Engineer: The target is an HNH nuclease domain-containing protein from a Poribacteria bacterium: MSSSYISPVTRQLVAERAKRRCEYCQTQELMLGMPLEIEHIDPEVAGGSSDEFNLCLACPSCNRYKGIRTNGVDEETDDTASLFHPRQQEWQAHFSWRQNGLYLVGLTPSGRATIVTLQMNNSFVVRSRRAWAAAGWHPPQD

The starting nanobody, numbered sequentially along the chain, is: QVQLVETGGGLVQPGGSLRLSCTASGFTISSSPMTWYRQAPGKQRELVAVISRLEGATNYTDSVRGRFTISRDNTKNMVYLQMNSLKPEDTAVYYCNVIFKDSWGQGTQVTVSS

Co-folded model of the target and the binder:
């Protein structure tokens, strides 16, 4: 058994501090219709802890594409960059919305590498964002 | 600037009760989930309890469930931890927290000894 225990109190803390949004692409749990997932930012196989400081909330899509990666390629510079770190970096410094919330734009090498690696503008999610934005529910209004 | 000040700690016998208070300034607690942590000598700080902003839902680490109750008073900008049936292993410095932050207040010492 390779998974470590994450207590219910820790699970609630992680979800609440994330405002029940994916901490990568900001997809809201309520609109997704399925639960967001607790993700180890530094993966367990690389020695990442189950402390709240190494945990984030992620949608299934971002979680799947991230896998055990912590780096990706910045397509603007062709350099390797660290993926956005939800506990150490501010989302607004690395990402912005374009076209009324349809597309994410990376503002830094980490932001751009994260968008590509996690496929955060894939056609399925963009289609969903279009519907959510038309209803006035997206992008999130902090 | 955000400040959190903990009070209400003290020396108590096993089985006793204490009520900890946390006074917040620099922000309105109603906008955030609130937490209590504790740190025993020689141990890492551990999460004890959480109270959500919206639904008021609460949760607790396993060792205190059923004995401790987190609550809030948004009109006074305060958070509480009611601690009942205290045990020696509850001895620690207790801290409240608003959001995952790197700076901590002084905390309040709780000592449970026979």
């Amino acid at each position: 058994m390779s998974s470590s225990y994450i207590s219910p109190v820790t699970r609630q803390l992680v979800a609440e501090r994330a405002k029940r949004r994916c901490e990568y692409c900001q997809t809201q749990e309520l609109m997704l219709g399925m639960p967001l997932e607790i993700e180890h930012i530094d993966p367990e196989v690389a020695g990442g802890s189950s402390d709240e400081f190494n945990l984030c909330l992620a949608c299934p899509s971002c979680n799947r594409y991230k896998g055990i990666r912590t780096n990706g390629v910045d397509e603007e510079t062709d350099d390797t960059a660290s993926l956005f770190h939800p506990r150490q970096q501010e989302w607004q410094a690395h990402f912005s919305w374009r076209q009324n919330g349809l597309y994410l734009v990376g503002l830094t090498p980490s932001g751009r590498a994260t968008i590509v690696t996690l496929q955060m503008n894939n056609s399925f999610v963009v289609r969903s964002r279009r519907a959510w934005a038309a209803a006035g529910w997206h992008p999130p209004q902090d | 600037q955000v400040q959190l000040v903990e009070t209400g700690g003290g020396l108590v016998q096993p089985g006793g009760s204490l009520r900890l208070s946390c006074t917040a300034s620099g922000f309105t607690i109603s906008s955030s989930p609130m937490t209590w942590y504790r740190q025993a000598p020689g141990k890492q700080r551990e999460l004890v309890a959480v109270i959500s902003r919206l639904e008021g839902a609460t949760n607790y680490t396993d060792s205190v469930r059923g004995r401790f109750t987190i609550s809030r008073d948004n009109t006074k900008n305060m958070v509480y931890l009611q601690m009942n049936s205290l045990k020696p292993e509850d001895t620690a410095v207790y801290y409240c927290n608003v959001i995952f932050k790197d700076s901590w207040g002084q905390g309040t010492q709780v000592t449970v000894s026979s």

Analyst: All structures and outcomes here come from computation, not from an assay.

Engineer: Is the p.Asn59Ile variant, in CDR2, predicted to bind worse than the starting design, our reference?

Analyst: Yes, far worse. The binder's Asn59 packs against target Pro8, Val9 and Gln12 and hydrogen-bonds to Gln12. Isoleucine cannot make that side-chain bond, which may be why no reliable complex emerges.

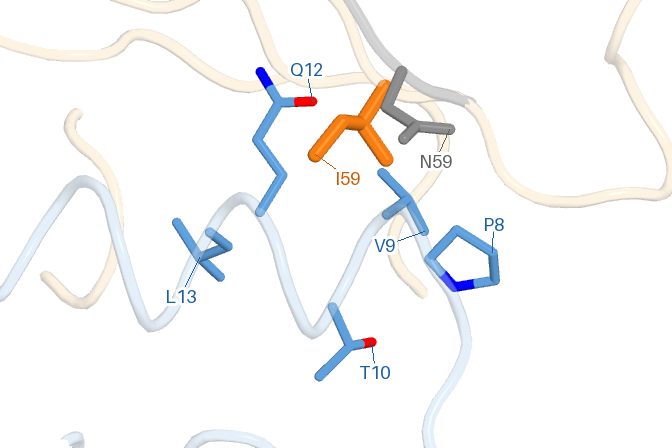
p.Asn59Ile overlaid on the reference pose near target Pro8, Val9 and Gln12, with the old side chain gray, the new one orange and target residues blue. Each close-up shows one of several predicted models, with close polar atoms joined by dashes; the description keeps to bonds found in a majority of the models.

Engineer: Does p.Thr35Phe in CDR1 with p.Phe100Ile in CDR3 make a better predicted binder?

Analyst: No, a much poorer one, with no dependable pose. In the reference, Thr35 grazes target Leu13 and Phe100 rests against target Arg17. A ring at 35 might crowd the interface, but the edits' effects cannot be separated.

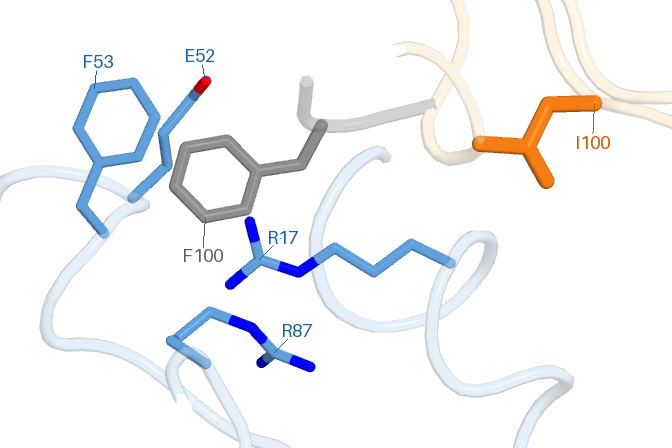
p.Phe100Ile overlaid on the reference pose near target Arg17.

Engineer: Would dropping the pair p.Pro33Tyr and p.Asn59Trp mean missing a better binder?

Analyst: No, predicted binding falls sharply. CDR1's Pro33 packs against target Glu16, and Asn59 bonds to target Gln12. With bulky rings at both positions the pose becomes uncertain, and either could be responsible.

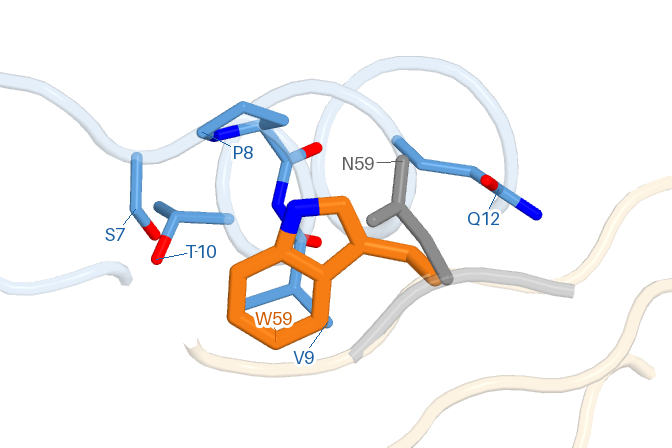
p.Asn59Trp overlaid on the reference pose near target Pro8, Val9 and Gln12.

Engineer: Up, down or flat: how does p.Thr58Ser in CDR2 affect predicted binding?

Analyst: Flat. Both residues only brush target Gln12, so threonine's methyl seems dispensable. The binder's Asn59 loses its bond to Gln12 here without evident cost, so that bond alone may not explain asparagine's value.

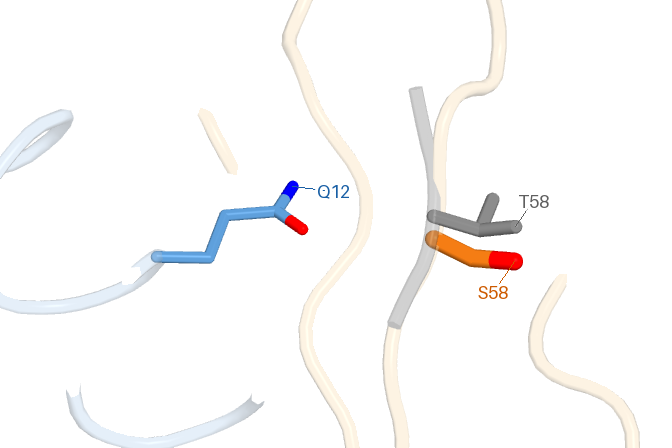
p.Thr58Ser beside target Gln12.

Engineer: Does p.Phe100Arg tighten or loosen the modelled complex?

Analyst: Neither, it is about unchanged. Arginine packs against target Arg17 as phenylalanine does, so the ring appears unnecessary. The starting design remains the reference.

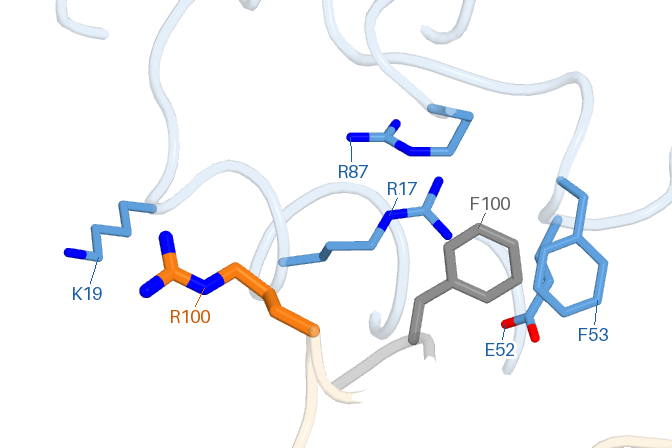
p.Phe100Arg near target Arg17 and Lys19.

Engineer: Is p.Val50Ile, in CDR2, expected to bind worse than the reference?

Analyst: No, better. Isoleucine keeps valine's contacts with target Val9 and Gln12 and also reaches Leu13, plausibly filling out a hydrophobic patch. The binder's Ser52 gains hydrogen bonds to target Gln12 and Glu16, and its Asp62 now packs against target Tyr5. This becomes the reference.

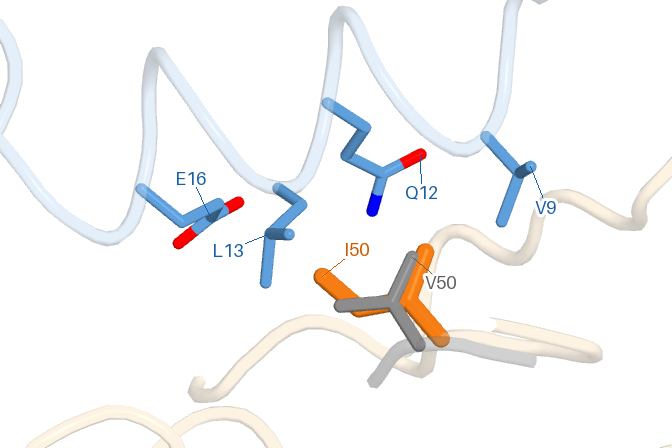
p.Val50Ile among target Val9, Gln12, Leu13 and Glu16.

Engineer: Does p.Ile50Leu with p.Ile99His in CDR3 give a better predicted binder?

Analyst: No, a far poorer one, without a trustworthy pose. In the reference, Ile50 covers target Val9, Gln12 and Leu13, while Ile99 meets Leu13, Glu16 and Arg17. Leucine branches differently and histidine is more polar, so either might upset the packing around Leu13.

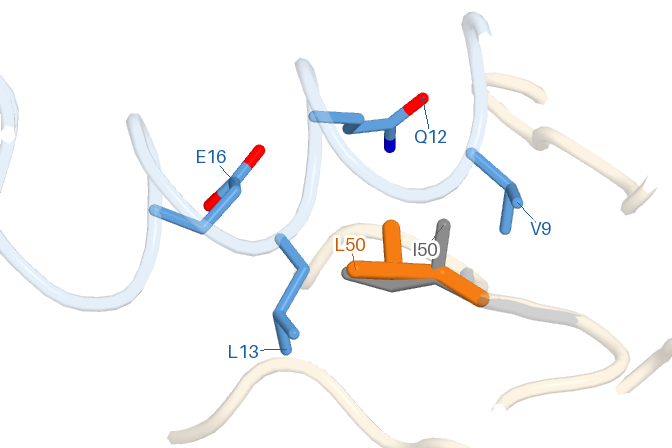
p.Ile50Leu overlaid on the reference pose near target Val9, Gln12 and Leu13.

Engineer: I'm tempted to skip p.Asn59Asp. Would I miss a better binder?

Analyst: No, predicted binding drops steeply and the pose is unresolved. Aspartate is about asparagine's size, but it cannot donate a side-chain hydrogen bond to target Gln12, and it brings charge beside nonpolar Pro8 and Val9. Size alone appears insufficient.

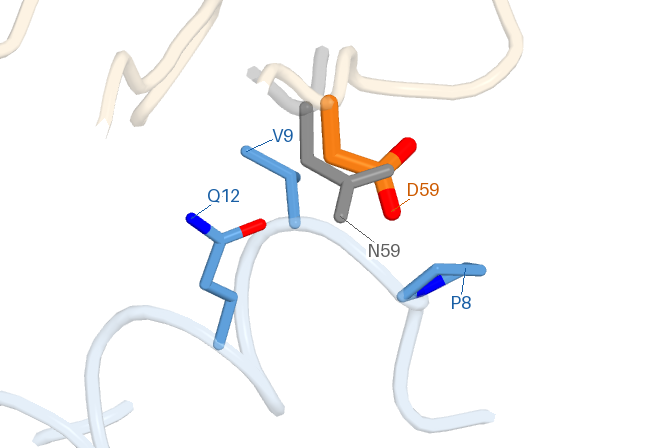
p.Asn59Asp near target Pro8, Val9 and Gln12.

Engineer: Up, down or flat for p.Ile99Val with p.Phe100Arg?

Analyst: Up, in the prediction, and both join the reference. Valine keeps target Leu13 and Arg17 but gives up Glu16. Arginine, like phenylalanine, touches target Arg17 and Lys19, though it puts like charge near Lys19. These contacts don't explain the gain. Arg100 alone was neutral earlier, which hints at Val99, but valine is never tested alone.

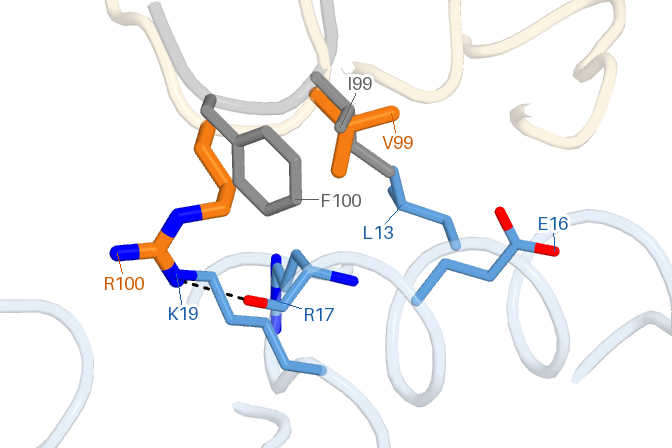
p.Ile99Val and p.Phe100Arg near target Leu13, Glu16, Arg17 and Lys19.

Engineer: Does p.Ala57Thr in CDR2 tighten or loosen the modelled complex?

Analyst: It tightens it, and this variant is the new reference. Both residues hydrogen-bond to target Gln12 through the backbone, so no new contact accounts for it. Threonine might steady the loop.

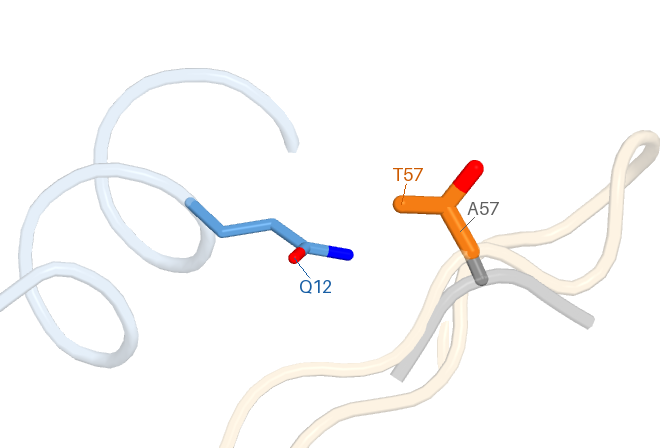
p.Ala57Thr beside target Gln12.

Engineer: Is p.Ser52Glu, also in CDR2, worse at binding in the prediction?

Analyst: Yes, much worse, with no convincing pose. In the current reference, Ser52 only lightly touches target Gln12 and Glu16. A longer, negative side chain could crowd them and repel Glu16.

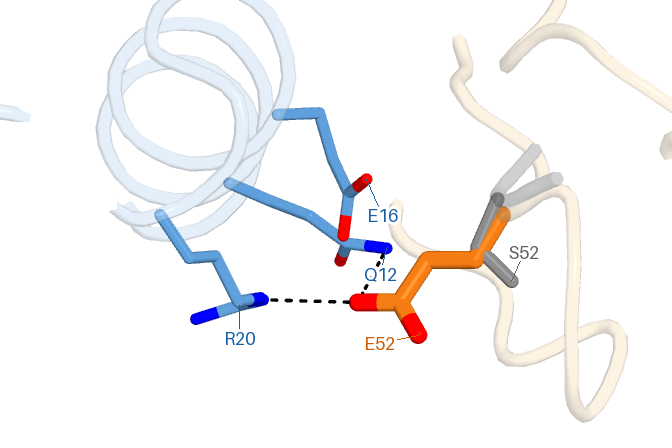
p.Ser52Glu near target Gln12, Glu16 and Arg20.

Engineer: Does p.Pro33His with p.Thr35Phe make a better predicted binder?

Analyst: No, a far weaker one that finds no settled pose. Rings replace Pro33, against target Glu16, and Thr35, at the edge of target Leu13. Both variants carrying Phe35 fare badly, suggesting limited room, though neither isolates it.

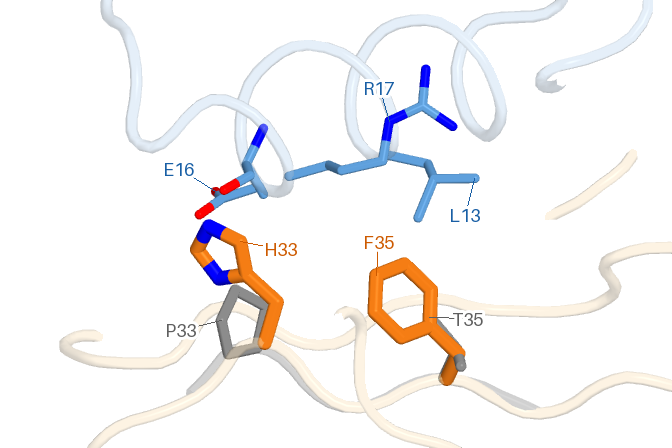
p.Pro33His and p.Thr35Phe overlaid on the reference pose near target Leu13, Glu16 and Arg17.

Engineer: Would leaving out p.Asn59Leu with p.Arg100Leu cost us a better binder?

Analyst: No, expected binding declines greatly and the placement is uncertain. Leucine removes the amide that bonds to target Gln12 and the charge beside target Arg17 and Lys19. Uncharged Phe100 was tolerated, while every replacement of Asn59 fares badly, so position 59 is the likelier cause.

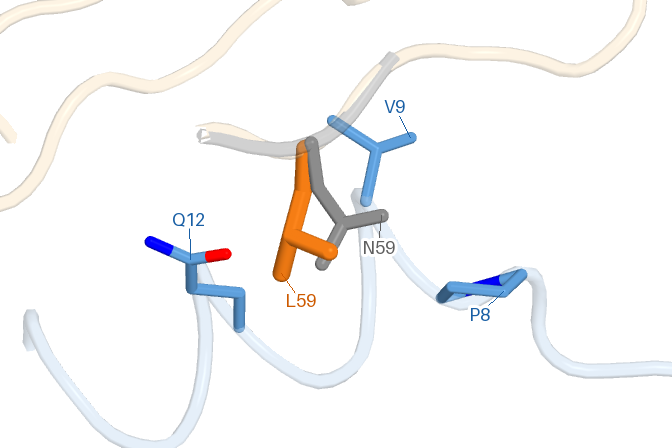
p.Asn59Leu overlaid on the reference pose near target Pro8, Val9 and Gln12.

Engineer: Up, down or flat for p.Thr58Ser on the current reference?

Analyst: Flat again in the prediction. Either side chain just skims target Gln12, and Thr58 stays.

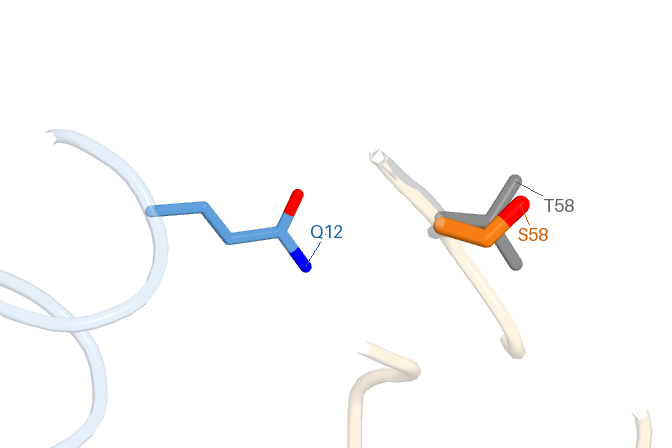
p.Thr58Ser next to target Gln12.

Engineer: Does p.Leu54Gly in CDR2 tighten or loosen the modelled complex?

Analyst: It loosens it greatly. Neither residue contacts the target consistently, although the binder's Asp62 stops packing against target Tyr5. Direct contacts offer little explanation; glycine may make the loop too flexible.

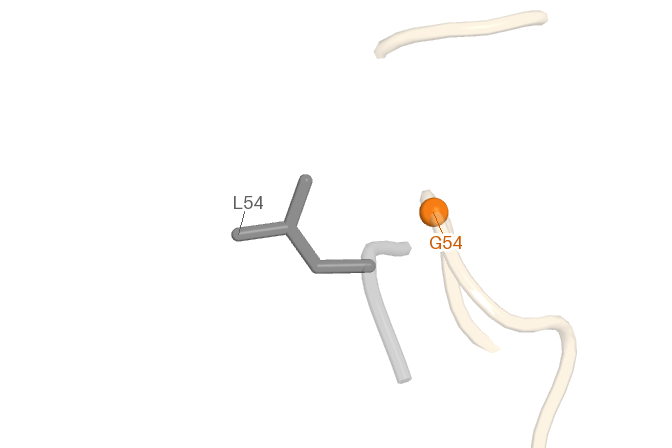
p.Leu54Gly, with no target residue close enough to draw.

Engineer: Is p.Pro33Arg predicted to bind worse than the reference?

Analyst: Yes, far worse. Arginine could in principle pair with target Glu16, where proline packs, yet no credible pose appears. As with tyrosine and histidine, added bulk or lost proline rigidity may be the trouble.

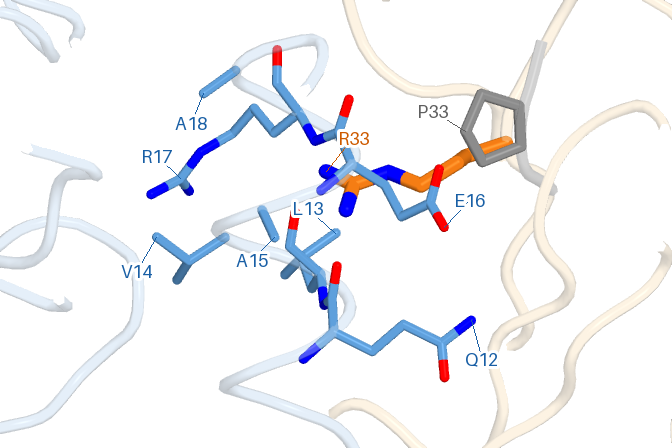
p.Pro33Arg overlaid on the reference pose near target Glu16 and Arg17.

Engineer: Which design is best overall?

Analyst: The one carrying p.Val50Ile, p.Ala57Thr, p.Ile99Val and p.Phe100Arg. It has a confidently modelled interface and is predicted to bind far better than the start: QVQLVETGGGLVQPGGSLRLSCTASGFTISSSPMTWYRQAPGKQRELVAIISRLEGTTNYTDSVRGRFTISRDNTKNMVYLQMNSLKPEDTAVYYCNVVRKDSWGQGTQVTVSS

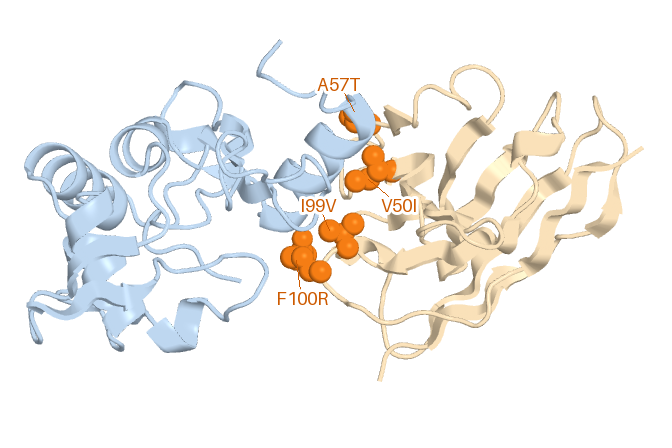
The final complex, with the target pale blue, the binder pale orange and side chains that differ from the start as orange spheres.

Engineer: What does this target want from a binder?

Analyst: The predictions favor close packing along the target helix bearing Val9, Gln12, Leu13, Glu16 and Arg17. On the binder, that means hydrophobic Leu47, Ile50 and Val99 around target Leu13, and compact Pro33 against target Glu16. Target Gln12 takes hydrogen bonds from Asn59 and the backbone of Thr57. Framework Tyr37 and Asp62 bond to target loop residues Glu52 and Tyr5, respectively, though neither is varied.

Binder position 58 accepts serine or threonine, and 100 accepts phenylalanine or arginine. The predictions argue against replacing Asn59, enlarging Pro33, or placing glutamate at 52 or glycine at 54. Phe35, Leu50 and His99 are also suspect, but appear only in paired edits.